Designing a minibinder against a TtsA-like glycoside hydrolase family 108 protein

A helical protein surface that mixes exposed hydrophobic side chains with charged and polar ones poses a double problem. A partner must cover the nonpolar groups while compensating any polar group that it deprives of water. The target here, a TtsA-like glycoside hydrolase family 108 domain-containing protein from Burkholderiaceae, presented such a surface to a 63-residue minibinder. All structures and binding outcomes below were predicted by computer rather than measured.

Target sequence: MDNFTRAFLLVVGIEAGLSMDPEDPGNWTGGTQGVGVLKGTKYGISAKAYPNLDIANLTLDDAEAIYRRDYWGAVSGDALPWVFALLTFDCAVNQGQPTARVTLQQALGVAVDGNIGPVTLAAARKATTWHAARLMTLRMRRYMTLPGWAHDGDGWMNRCFLICLNQSQTPQG

Starting binder: MMKKYIDIVESLTPRENVKEGKKQLKEAIKNGGSETMVRFWKFVIMFGEENKDDKSSLKDFKF

The binder's first helix lay against target Thr137, Met140, Arg141 and Met144. Its third helix ran from target Asp154 and Asn158, past Phe161 and Leu165, to Trp130, where its C-terminal loop also rested. Residues numbered above 100 belong to the target throughout. Each variant was made from and compared with the working design, the best one so far.

The first variant combined E35K, M46K and F63L, and was expected to hurt binding severely. Binder Met46 had rested on target Cys164 and Leu165, whereas Glu35 only grazed Asn158 and Phe63 had no stable partner. No reliable complex emerged. Placing a charged lysine against the nonpolar patch at position 46 was a plausible cause, though it was not isolated.

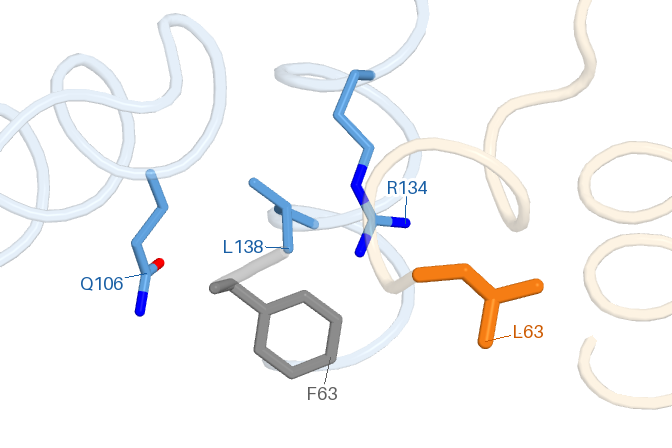
The F63L mutation near target Gln106, Arg134 and Leu138, with the old side chain in gray, the new one in orange and target residues in blue. Dashes in these pictures mark polar contacts in a single prediction; a bond that most other predictions lack is treated as absent in the text.

F63L alone was expected to help. Leucine settled against target Gly109, giving the binder's tail a small nonpolar contact, although binder Phe40 left Met140. This pointed to one or both lysines as the trouble in the previous variant. The Leu63 variant became the working design.

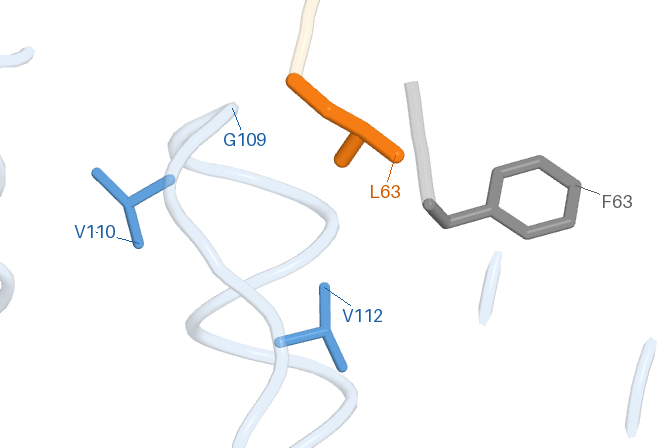
F63L beside target Gly109, Val110 and Val112.

T36E was expected to hurt greatly. The binder's threonine had fitted against target Asp154 and Asn158, hydrogen-bonding to the latter, and the variant could not be placed with confidence. Glutamate was probably too long for this spot or repelled by Asp154.

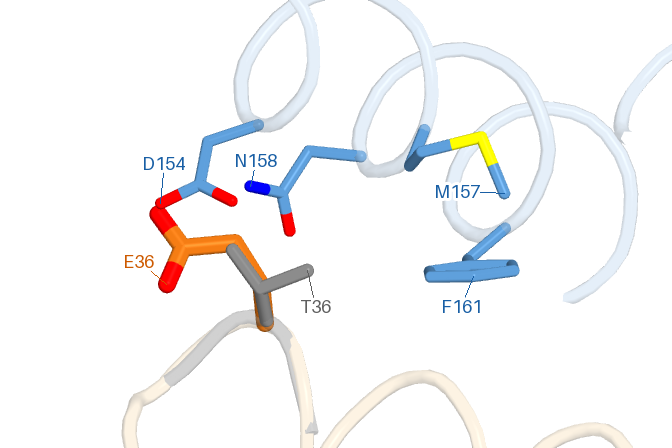
T36E with target Asp154, Met157, Asn158 and Phe161.

With N51D, the prediction was that binding would be badly hurt. Binder Asn51 had touched target Trp130 and hydrogen-bonded to its backbone and to Thr129. Aspartate kept these interactions, while binder Asn17 replaced Asp54 against Trp130, so the contacts did not explain the loss. The cost of partly burying a charge might.

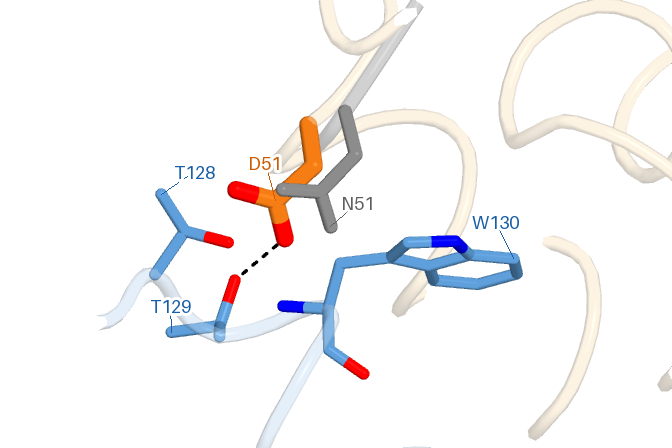
N51D beside target Thr128, Thr129 and Trp130.

Together, D7E, P14T and E50D were expected to hurt severely. Binder Asp7 had formed a salt bridge with target Arg141, Pro14 had lain against Trp130, and Glu50 had hydrogen-bonded to Thr129. The acidic swaps preserved charge but altered reach, and threonine replaced a rigid nonpolar ring. No dependable pose resulted, and the blame could not be divided.

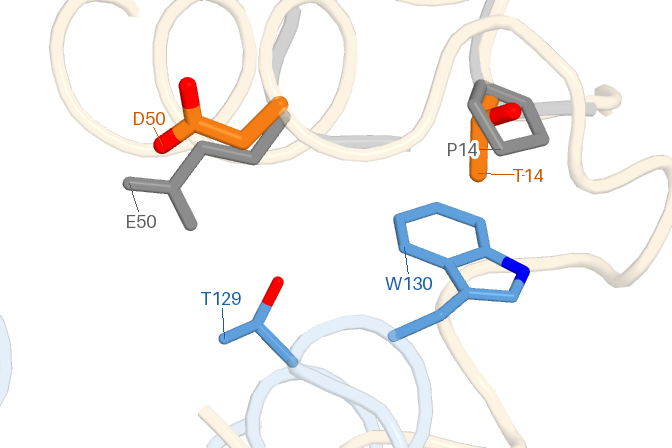
E50D and P14T with target Thr129 and Trp130.

N51F was expected to hurt by a wide margin. A phenyl ring could not reproduce the asparagine's hydrogen bonds to target Thr129 and the Trp130 backbone, and the binding mode became uncertain. Taken with the aspartate result, this suggested a need for a compact side chain that was polar but neutral.

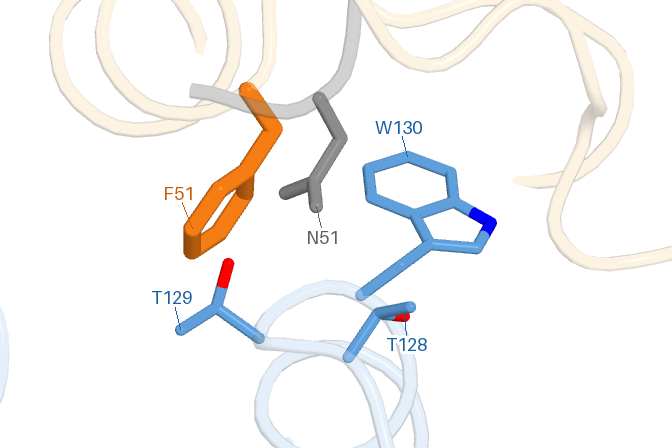
N51F beside target Thr128, Thr129 and Trp130.

The next variant carried I6L, E10K and S56D, a combination expected to hurt greatly. Binder Ile6 had nestled among target Met140, Arg141 and Met144, and the Ser56 backbone had hydrogen-bonded to Trp130. Glu10 had paired with Arg134 and Arg141 and hydrogen-bonded to Thr137. No convincing complex remained. A lysine between the arginines was the likeliest culprit, but the other mutations could have contributed.

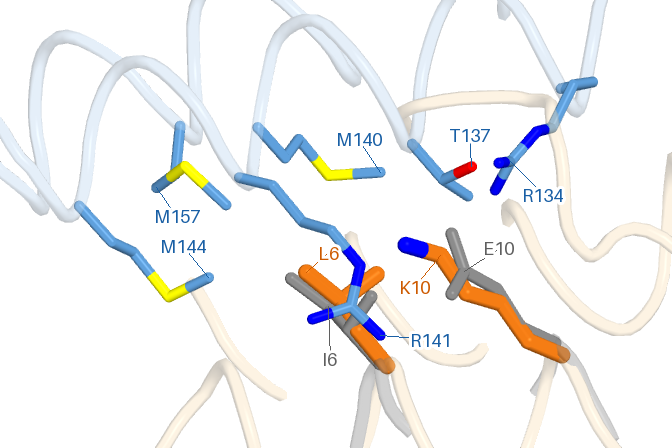
I6L and E10K with target Arg134, Thr137, Met140, Arg141 and Met144.

R39D was expected to leave binding about unchanged. Binder Arg39 had hydrogen-bonded to target Asn158 and lain along Phe161 and Leu162; aspartate kept only Phe161. Nearby, binder Thr36 traded its Asn158 hydrogen bond for contact with Phe161. Tolerance of the reversal implied that the positive charge contributed little, but the working design retained arginine.

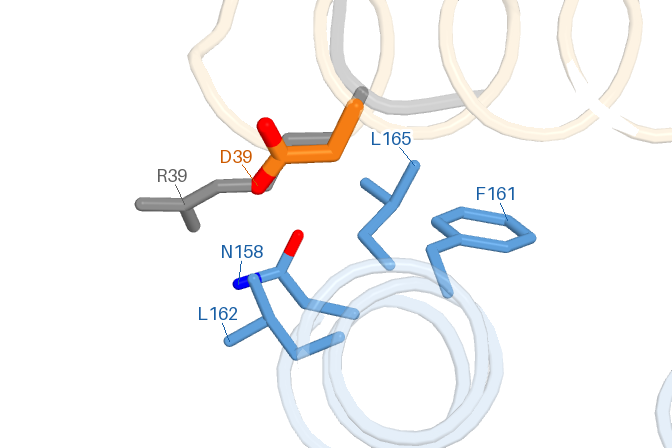
R39D with target Asn158, Phe161, Leu162 and Leu165.

I6D was expected to hurt severely. It put a carboxylate where isoleucine had met target Met140, Arg141 and Met144, and the binder lost its well-defined placement. Any attraction to Arg141 apparently could not repay the loss of hydrophobic contact with the methionines.

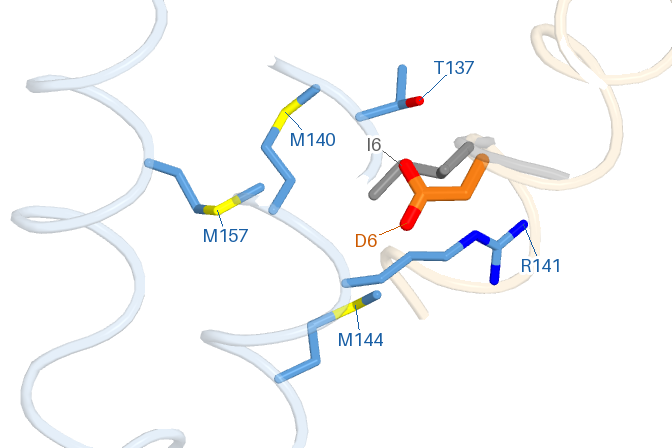
I6D among target Thr137, Met140, Arg141, Met144 and Met157.

For E10T, the expectation was that binding would be hurt substantially. Threonine had neither the charge nor the reach to bridge target Arg134 and Arg141 as glutamate had, and no trustworthy pose was found. This supported the suspicion about lysine at the same position.

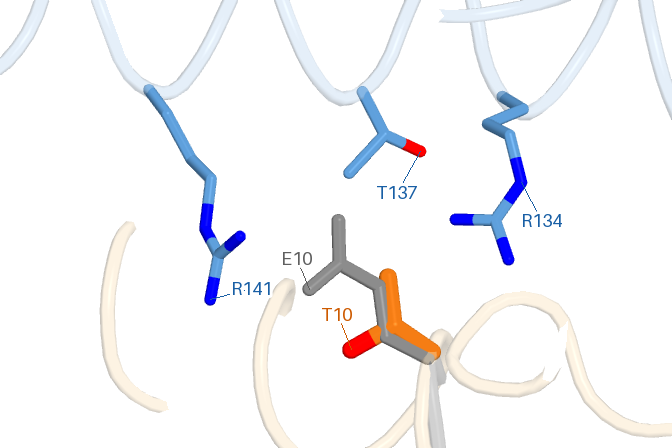
E10T facing target Arg134, Thr137 and Arg141.

D7F made little predicted difference and was not kept. The binder's salt bridge to target Arg141 gave way to an aromatic ring lying against that arginine, while binder Lys3 and Ile6 drew away from it. Ring contact and reduced repulsion from Lys3 may have offset the lost ion pair.

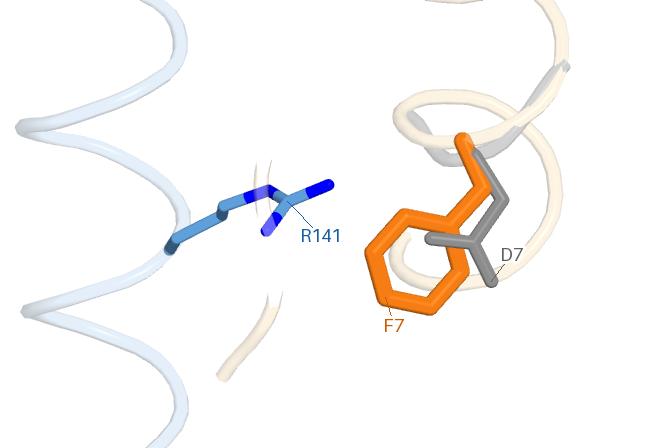
D7F beside target Arg141.

The combination of E35R, S56A and F61W was expected to hurt. Binder position 35 still only brushed target Asn158, and Ala56 preserved the backbone hydrogen bond to Trp130. Trp61 held Trp130 and His131 but lost Arg134, and among other shifts, binder Asn51 lost its bond to the Trp130 backbone. The larger ring may have disturbed the loop's fit, though its effect was not separated from the others.

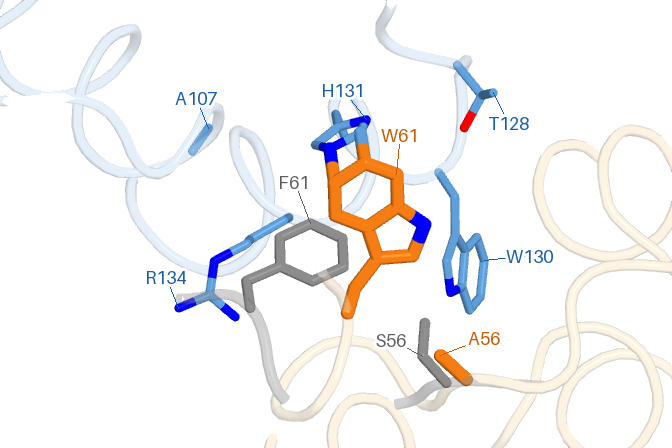
F61W and S56A near target Trp130, His131 and Arg134.

R39L was expected to help. Leucine gave up the arginine's hydrogen bond but lay against target Asn158, Phe161 and Leu162. Binder Phe40 regained Met140 and Phe43 reached Ala133, although Ile6 and Thr36 lost some packing. This largely nonpolar patch seemed to prefer a hydrocarbon to either charge. Leu39 joined Leu63 in the working design.

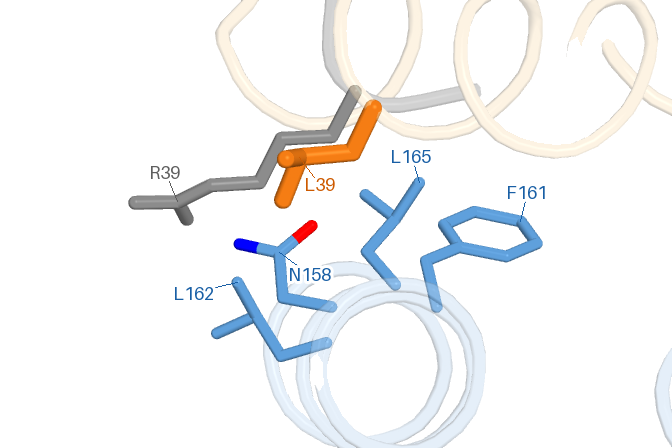
R39L with target Asn158, Phe161, Leu162 and Leu165.

One helical turn along, K42Y was expected to hurt. Tyrosine touched target Leu165 just as lysine had, but binder Met46 lost Cys164 and Asn17 lost Trp130. A rigid ring perhaps accommodated its neighbours less well than the flexible lysine.

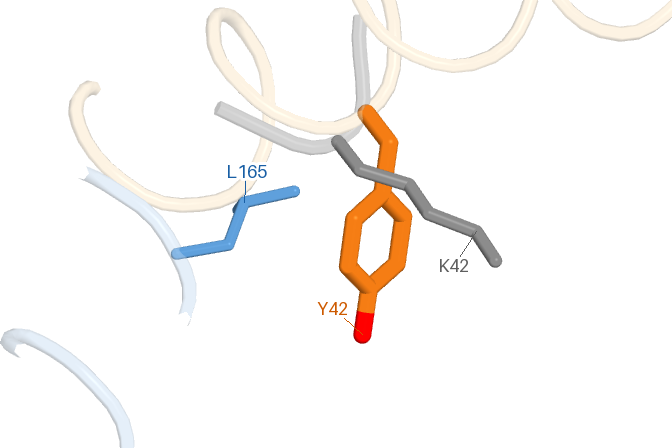
K42Y beside target Leu165.

T13V was expected neither to help nor to hurt, and was set aside. Both side chains in this binder loop scarcely reached target Trp130. Contacts came and went elsewhere, but exchanging a hydroxyl for a methyl at the rim appeared to matter little.

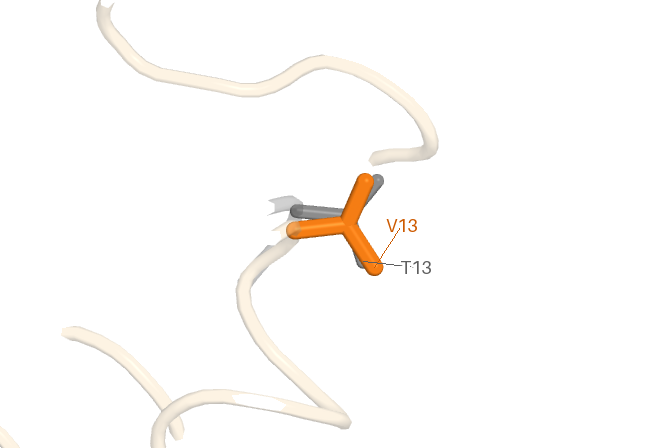
T13V, with no target residue near enough to be drawn.

F47I, F61L and L63F were jointly expected to help. Binder Ile47 kept target Trp130 and Ala133, exchanging Ala132 and Cys164 for Thr129. Leu61 retained Trp130, His131 and Arg134 and added a backbone hydrogen bond to Arg134, which no longer paired with binder Glu10. Where Leu63 had by now only skimmed Gly109 and Val110, the restored phenylalanine lay on Ala123, Lys126 and Ala127. Smaller side chains at 47 and 61 may have let the tail reseat, but no single mutation could be credited. All three were carried forward.

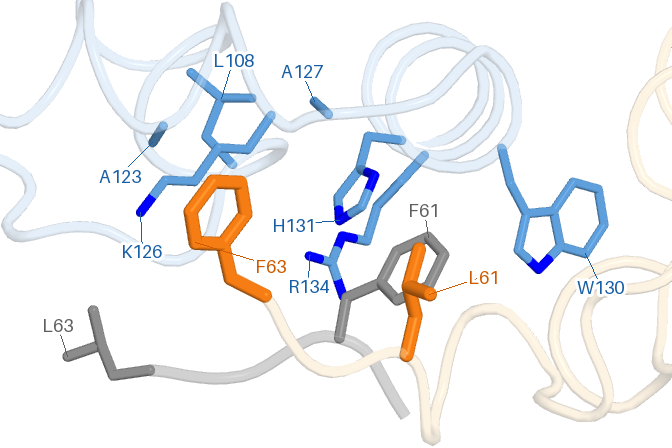
L63F and F61L with target Ala123, Lys126, Ala127, Trp130, His131 and Arg134.

P14V was expected to hurt sharply. Valine still touched target Trp130, while binder Asp54 left that ring, Phe63 left Lys126, and other contacts formed. These shifts hardly explained so large a loss. Proline may have fixed the backbone near the start of the second helix in a way that valine, and possibly the earlier threonine, could not.

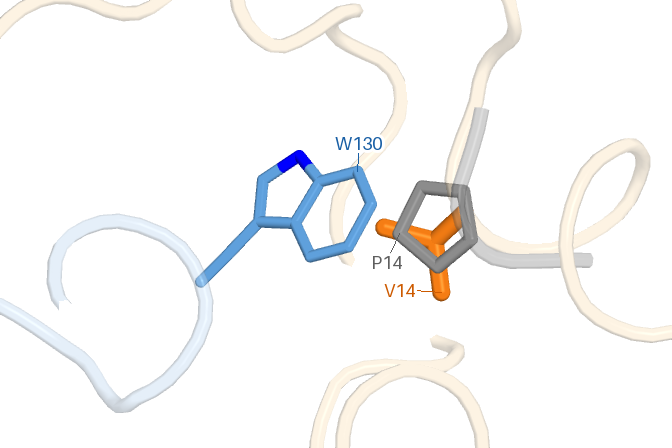
P14V beside target Trp130.

The best design overall thus carried R39L, F47I and F61L, with position 63 back at phenylalanine. Its interface was modelled with confidence, and it was predicted to bind far better than the starting binder.

Final binder: MMKKYIDIVESLTPRENVKEGKKQLKEAIKNGGSETMVLFWKFVIMIGEENKDDKSSLKDLKF

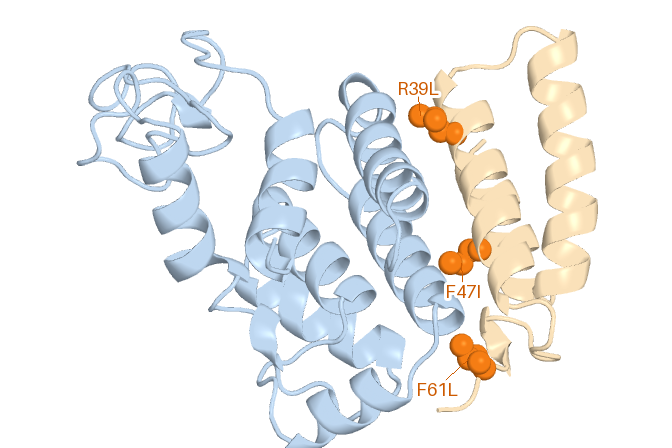
The whole final complex, with the target pale blue, the binder pale orange and side chains that differ from the start as orange spheres.

For this target, the predictions favored hydrophobic coverage with a few well-placed polar groups. On the binder's first helix, that meant nonpolar Ile6 against the target methionines and acidic Glu10 reaching Arg141. On the third, it meant small, neutral Thr36 by Asn158, leucine at 39 against Phe161 and Leu162, and the Asn51 amide at Thr129 and Trp130. Binder Phe40, Phe43 and Met46 covered the nonpolar surface between, though none was varied alone. Around target Trp130, the favored arrangement kept Pro14 and combined aliphatic residues at 47 and 61 with Phe63 on the tail.

Binder positions 7 and 13 tolerated the single changes tried. The predictions disfavored negative charge at 6, 36 or 51, aromatic bulk at 42 or 51, and removal of the acid at 10 or the proline at 14.